# Mutating a minibinder against a Mesorhizobium DUF982 protein

The starting design was an 85-residue minibinder set against an exposed strand of its target, a DUF982 domain-containing protein from an unclassified Mesorhizobium. All structures and binding changes described here were computed, and none was measured.

Target sequence: MNAEDFSSPVFVRRSIYMVQEIANLADAIDFLNDWPEDQQDLIHLAALRACLDACDGQKPLSAARHAFLDFAKHSEILEDPMSAMKWIAACKKARA

Starting design: MSEREIILIYFNVKAKEPSKKDKNFYVLVPVSKLEEEGFFEKSLKEIRKNFGGEIAYIYMQIEVVESEEELLKAMEKFKKEILKQ

Predicted starting complex, target first:
Amino acid sequence: MNAEDFSSPVFVRRSIYMVQEIANLADAIDFLNDWPEDQQDLIHLAALRACLDACDGQKPLSAARHAFLDFAKHSEILEDPMSAMKWIAACKKARA
Amino acid sequence: MSEREIILIYFNVKAKEPSKKDKNFYVLVPVSKLEEEGFFEKSLKEIRKNFGGEIAYIYMQIEVVESEEELLKAMEKFKKEILKQ
Repeated sequence: MNAEDFSSPVFVRRSIYMVQEIANLADAIDFLNDWPEDQQDLIHLAALRACLDACDGQKPLSAARHAFLDFAKHSEILEDPMSAMKWIAACKKARA
Repeated sequence: MSEREIILIYFNVKAKEPSKKDKNFYVLVPVSKLEEEGFFEKSLKEIRKNFGGEIAYIYMQIEVVESEEELLKAMEKFKKEILKQ
């Protein structure tokens, strides 16, 4: 088994209330393969290539995680559940 | 505000293909959001969108959390419970 876990998971927002845990190369590759084709730019390609190379043993896992993290930041989907909780708690009018 | 009551919903999605790893999703909503019609249907639709395969099972766990510390503990607890499956 060579699908080692990332040093820490990356969390990505799927919708306003939902985040997905990306904990390993398989998660990252699946997510990148499902990304909309019209949004598959050079940063998406770099992330996918890095993850595939890490899966083949050609790159360290940390490089794949870093590239995926860059993709998530670029796509504005990087979302820690802790941040999401604070955001929801701060949204007063719909819940008061 | 100090911690308002938040519902943490954990979804563990198992593929029919044995070689595919589980996918984990977390939903965080105020308690009042659960009363909205179609809330769970929207969540399941989002999970099925771009899942990329057939789903065998979806395990769902729900917990009320009032702090960041409780959130982290609940997430660890849910993952430990899945490992027992």

The binder's second strand paired with the target through backbone hydrogen bonds, joining binder Asn24, Tyr26 and Leu28 to target Glu21, Val19 and Tyr17, respectively. On one side, the binder's second helix lay against target Arg14, Ser15 and Met18. On the other, its third helix covered target Phe11, Pro81, Met82 and Met85. Salt bridges linked binder Lys23 to target Asp27 and Asp30, and binder Lys79 to target Glu21.

Each mutant was compared with the parent sequence, the best design up to that point, and its mutations were carried forward only if it brought a predicted gain.

1. Val27Phe was predicted to be very harmful. The ring touched target Tyr17 and Met18, just as valine had from the pairing strand, but binder Phe25, Leu28 and Pro30 lost their packing against target Arg14, Pro81 and Ile88, respectively. The extra bulk probably disturbed how the strand was seated.

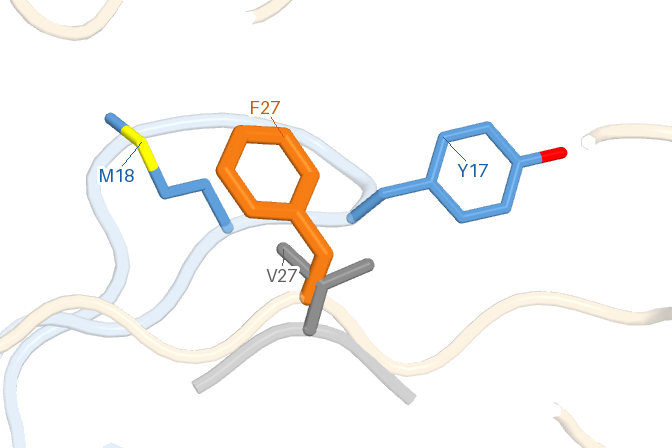
Val27Phe beside target Tyr17 and Met18, with the old side chain in gray, the new one in orange and target residues in blue. In every panel, a dashed line is a polar contact in that particular model; the description keeps to bonds found in a majority of the models.

2. Asp22Gly gave a predicted loss. Both residues only grazed target Asp27, so direct contacts explain little. Glycine may have loosened the loop leading into the pairing strand, where binder Lys23 stopped packing against target Asp30.

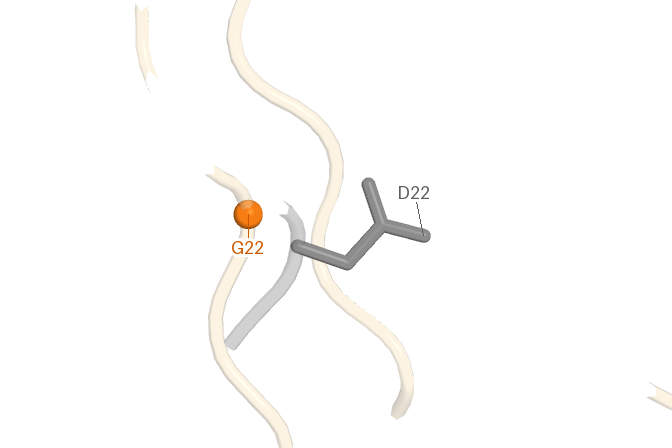
Asp22Gly, with no target residue near enough to be drawn.

3. Lys33Leu with Glu46Asn was predicted to be harmless, leaving the parent sequence in place. In the first helix, leucine took over lysine's packing on target Tyr17. In the second, asparagine still touched target Met18 but gave up glutamate's contact with target Ser15 and its salt bridge to target Arg14. That bridge seemed dispensable, at least in this pairing.

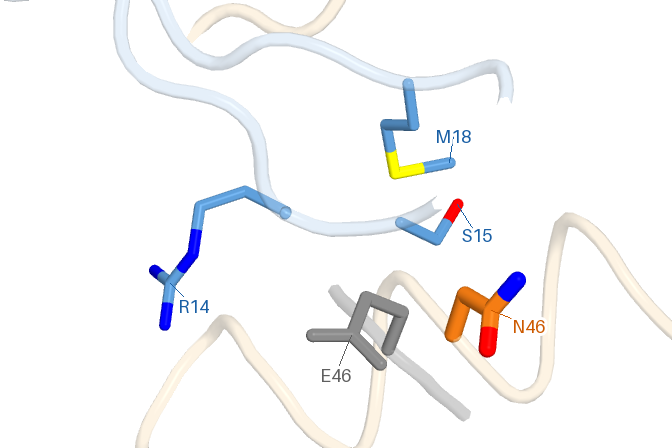
Glu46Asn with target Arg14, Ser15 and Met18.

4. Val27Ala with Glu68Arg made no appreciable difference to predicted binding. Alanine only brushed target Tyr17 and Met18, while binder Phe11 came into contact with target Met18. In the third helix, arginine gave up the salt bridge to target Lys86 but kept packing on target Met82 and added a hydrogen bond to its backbone. The two effects may each have been small, or may have cancelled.

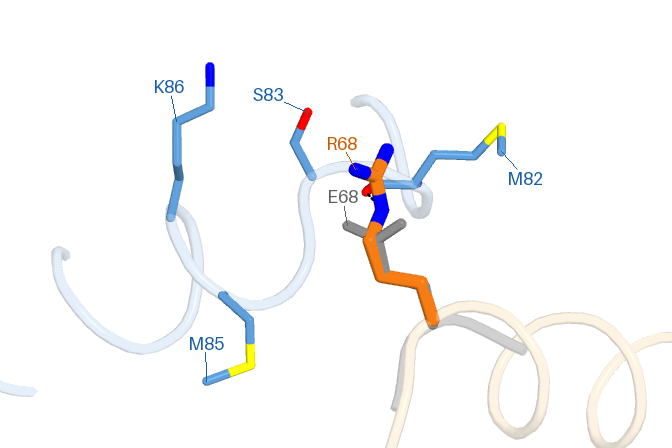
Glu68Arg with target Met82, Ser83, Met85 and Lys86.

5. Tyr26Phe produced a predicted loss. Without the hydroxyl, the ring still met target Phe11 and also packed on target Val19 and Pro81. Its own backbone bond survived, but the one between binder Leu28 and target Tyr17 disappeared, suggesting that added packing could not make up for frayed strand pairing.

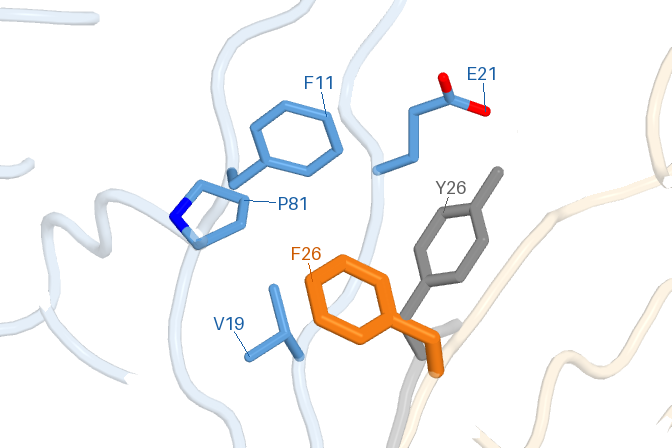
Tyr26Phe among target Phe11, Val19, Glu21 and Pro81.

6. Glu68Tyr was predicted to be harmful. Tyrosine kept the contact with target Met82 and reached target Met85, but could not form glutamate's salt bridge to target Lys86. Binder Ile6 also came away from target Met85, so the ring may have displaced packing as much as it added any.

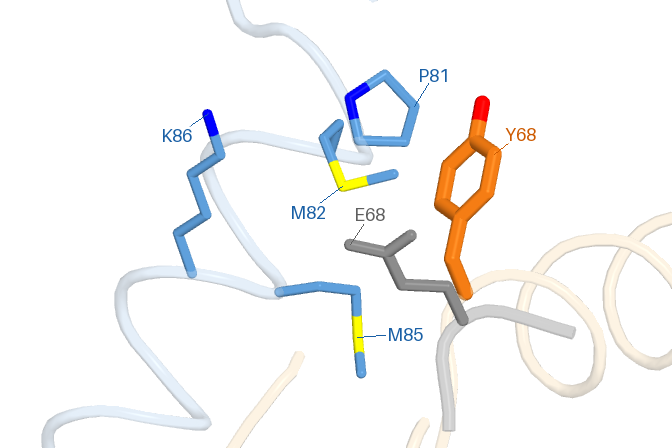
Glu68Tyr near target Pro81, Met82, Met85 and Lys86.

7. Arg4Trp with Glu68Phe came out as a predicted loss. Loop residue Arg4 of the binder had scarcely reached target Lys92, whereas tryptophan lay against target Cys91, Lys92 and Arg95. Phenylalanine exchanged the target Lys86 bridge and Met82 contact for packing on target Pro81, Ala84 and Met85. The cost cannot be divided between them, although it echoed the result with tyrosine at position 68.

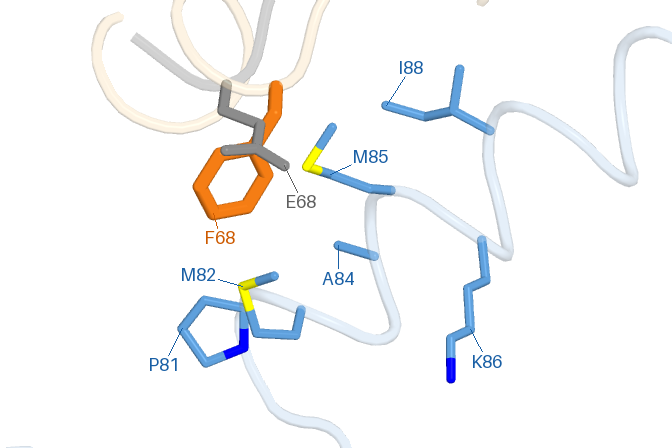
Glu68Phe with target Pro81, Met82, Ala84, Met85, Lys86 and Ile88.

8. For Asn50Glu, the prediction was a loss. This second-helix residue left target Asp34 and formed a salt bridge with target Arg14, while binder Glu46 stopped packing on target Arg14 and Ser15. The two glutamates, a helical turn apart, may have competed for the same arginine.

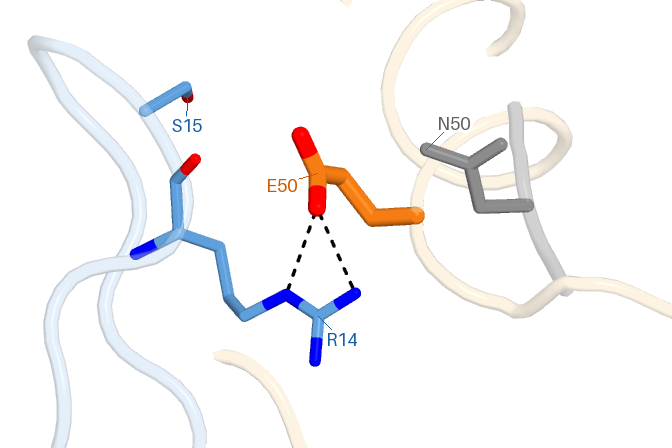
Asn50Glu near target Arg14 and Ser15, with the old binder laid onto the new pose.

9. Leu28Val was predicted to be harmless but was not retained. Valine preserved the backbone bond to target Tyr17 and the packing on target Pro81, and it also met target Ala84 and Met85. Branched hydrophobic residues suit strands, which plausibly made this an even exchange.

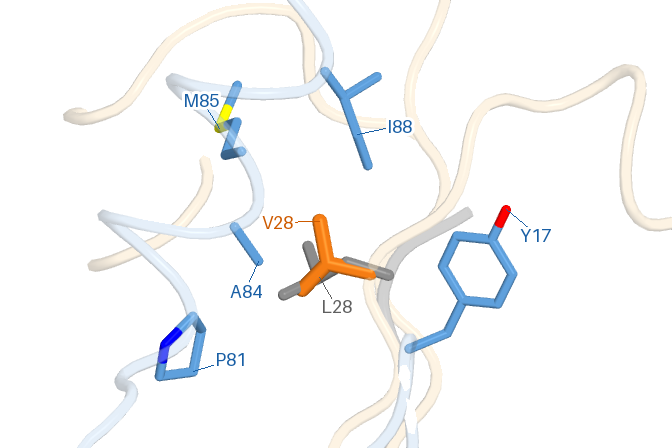
Leu28Val with target Tyr17, Pro81, Ala84, Met85 and Ile88.

10. Glu68Trp with Met75Phe led to a large predicted loss. Tryptophan rested on target Met85, abandoning target Met82 and the Lys86 bridge. Further along the third helix, methionine had packed on target Phe11 and Pro81, but phenylalanine found no lasting contact. Rigid rings may have fitted poorly along this helix, though neither mutation was isolated.

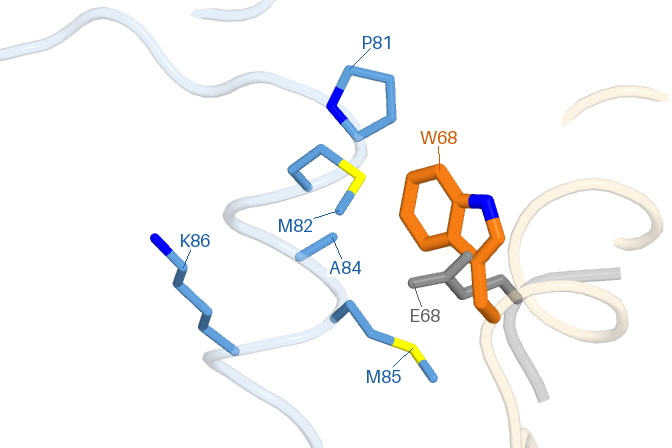
Glu68Trp beside target Pro81, Met82, Ala84, Met85 and Lys86.

11. Glu46Phe with Glu66Val was predicted to be severely harmful. Binder Glu46 had engaged target Arg14, Ser15 and Met18, while binder Glu66, in a loop, had only skimmed target Met85. The mutant could not be placed reliably on the target, so there were no trustworthy new contacts to explain the result.

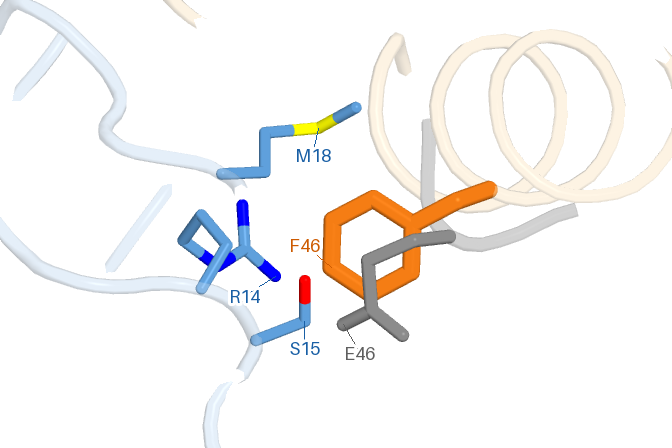
Glu46Phe with target Arg14, Ser15 and Met18.

12. Ser32Met left predicted binding essentially unchanged, and the parent sequence stood. Serine, in the first helix, had no steady partner on the target, and methionine only just reached target Arg95. The position was probably too peripheral to matter much.

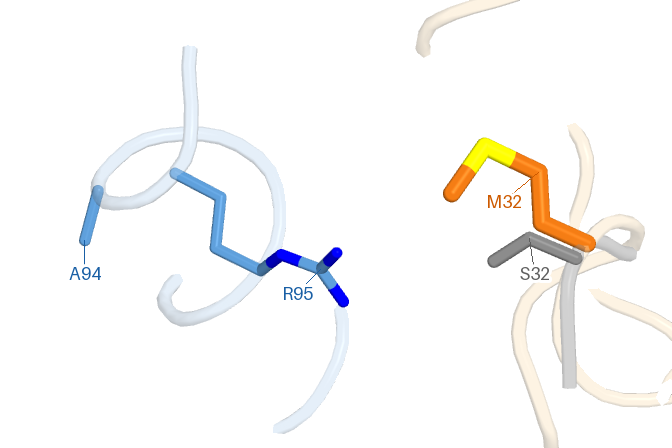
Ser32Met near target Ala94 and Arg95.

13. Val27Tyr with Met75His resulted in a large predicted loss. Tyrosine kept valine's partners, target Tyr17 and Met18, but binder Leu28 and Pro30 lost their packing on target Pro81 and Ile88, as they had with Val27Phe. Histidine touched target Met82 instead of target Phe11 and Pro81. Crowding at position 27 could account for the damage, though the loss of methionine may have contributed.

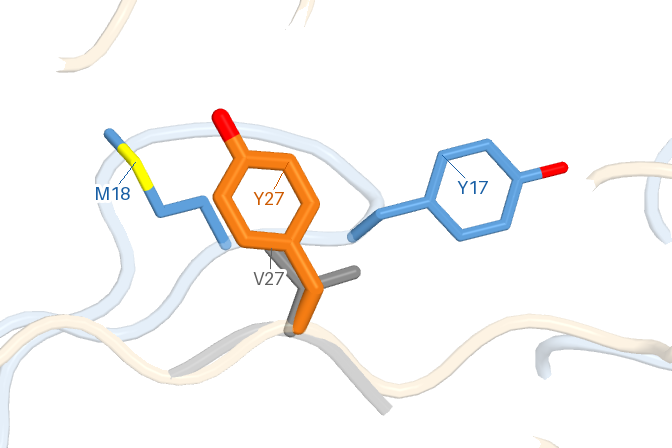
Val27Tyr against target Tyr17 and Met18.

14. Glu68Met was predicted to be harmful. Methionine spread over target Pro81, Met82 and Met85 at the expense of the target Lys86 bridge. Since even a flexible hydrophobic side chain fared poorly, while arginine had been tolerated in a double mutant, the position seemed to prefer polar groups.

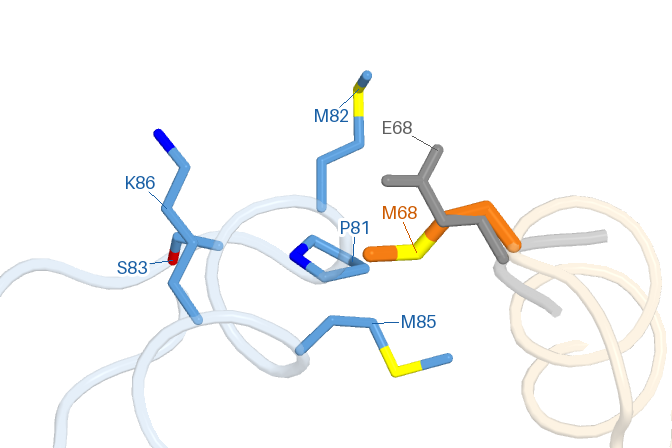
Glu68Met among target Pro81, Met82, Ser83, Met85 and Lys86.

15. Glu68Trp with Leu71Trp gave a predicted loss. Binder Trp68 traded the target Lys86 bridge and Met82 contact for target Asp80, Pro81, Ala84 and Met85. Binder Trp71 met target Phe11 in place of leucine's partners, target Pro81, Met82 and Met85. The whole binder shifted, probably to accommodate so much bulk on one face of the helix.

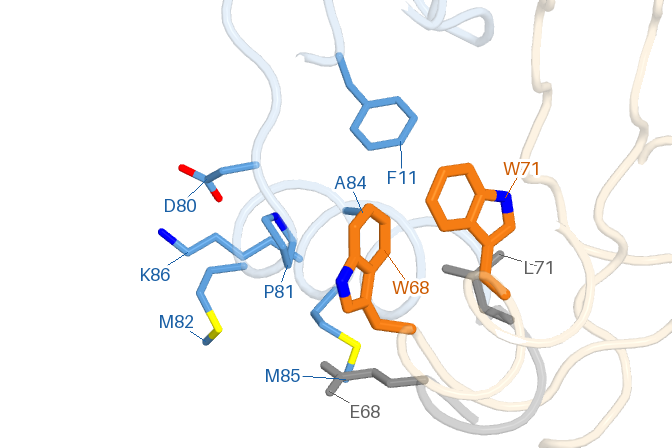
Glu68Trp and Leu71Trp with target Phe11, Asp80, Pro81, Met82, Ala84, Met85 and Lys86.

16. Lys79Tyr was predicted to be harmful. It replaced the third helix's salt bridge to target Glu21 with packing on target Pro9 and Phe11, and binder Ile6, Leu28 and Pro30 all lost contacts. The charge pair may have helped hold this helix beside the paired strands.

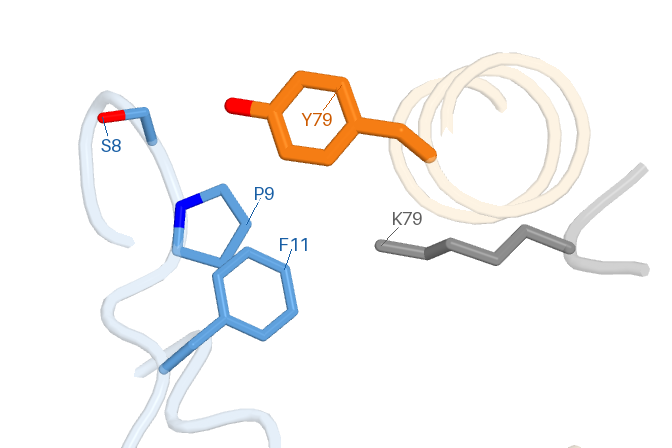
Lys79Tyr near target Ser8, Pro9 and Phe11, with the old binder laid onto the new pose.

17. Asn50Phe was predicted to be helpful, and this mutant became the parent sequence. Where asparagine had touched target Asp34, phenylalanine packed on target Arg14 and Met18, and its backbone hydrogen-bonded to that arginine. Binder Glu46 went from packing on target Ser15 to hydrogen-bonding with it. An aromatic face can lie against both arginine and methionine, which likely offered more than glutamate's charge had.

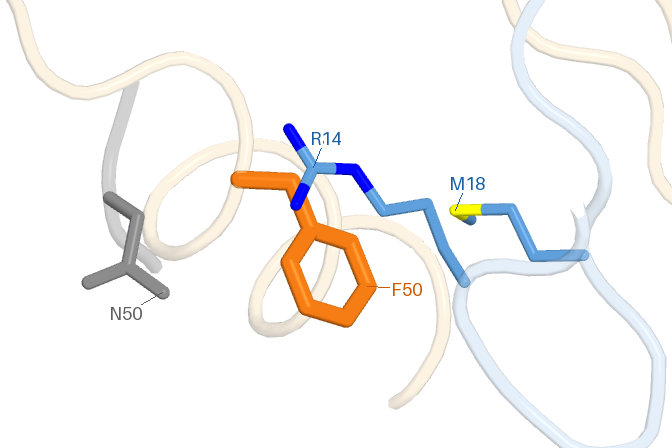
Asn50Phe against target Arg14 and Met18, with the old binder laid onto the new pose.

18. Ile6Phe with Leu71Ile brought a predicted gain, and both joined Asn50Phe in the parent sequence. In the first strand, phenylalanine kept isoleucine's contact with target Ile88 but not with target Met85. Binder Ile71 withdrew from leucine's partners, target Pro81, Met82 and Met85, and only grazed target Ala84. Meanwhile binder Leu28 reached target Trp87, and binder Glu68 packed on target Ser83 and hydrogen-bonded to the backbone of target Ala84. The benefit may have come from this rearrangement, and neither mutation can be credited alone.

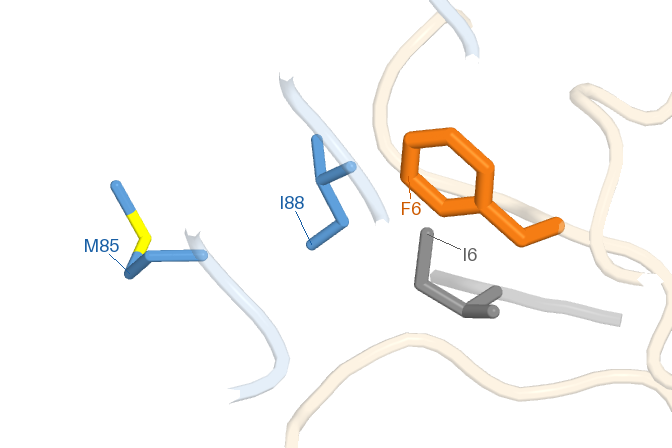
Ile6Phe beside target Met85 and Ile88.

19. Phe50Leu produced a predicted loss, so phenylalanine stayed. Leucine still touched target Arg14 but lost the backbone hydrogen bond to it and the packing on target Met18. Binder Glu68 also lost its contacts with target Ser83 and Ala84. Hydrophobicity alone seemed insufficient without the ring's reach and flat face.

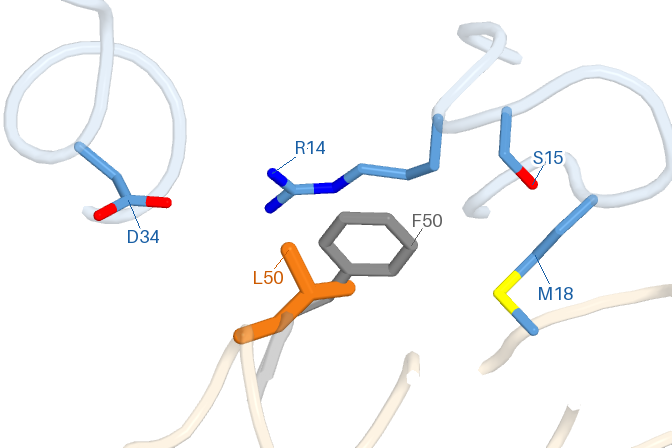
Phe50Leu with target Arg14, Ser15, Met18 and Asp34.

The best design overall was mutant 18, carrying Ile6Phe, Asn50Phe and Leu71Ile. It was predicted to bind better than the starting design, and its interface was modelled with confidence.

Final design: MSEREFILIYFNVKAKEPSKKDKNFYVLVPVSKLEEEGFFEKSLKEIRKFFGGEIAYIYMQIEVVESEEEILKAMEKFKKEILKQ

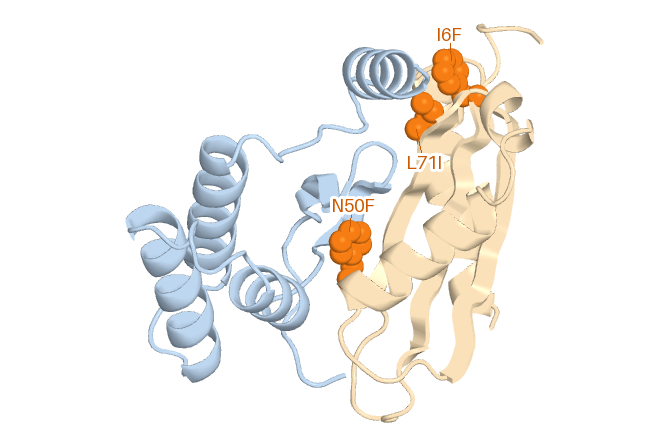
The final complex, with the target in pale blue, the binder in pale orange and the side chains that differ from the start as orange spheres.

The predictions favored a binder that kept its strand paired, through positions 24, 26 and 28, with target Glu21, Val19 and Tyr17. Along that strand they favored tyrosine at 26, a small side chain at 27 and a branched hydrophobic one at 28. On one flank, target Arg14 and Met18 were best served by phenylalanine at binder position 50. On the other, the preferred arrangement had binder Met75 over target Phe11 and Pro81, binder Lys79 paired with target Glu21, and a polar residue at 68, where glutamate finally hydrogen-bonded to the backbone of target Ala84 and Met85. Binder Phe6 and Ile71 were favored as a pair.

The changes to avoid, by these predictions, were rings at binder position 27, hydrophobic or aromatic replacements at 68, glycine at 22, and any exchange of strand pairing or the Lys79 salt bridge for extra packing.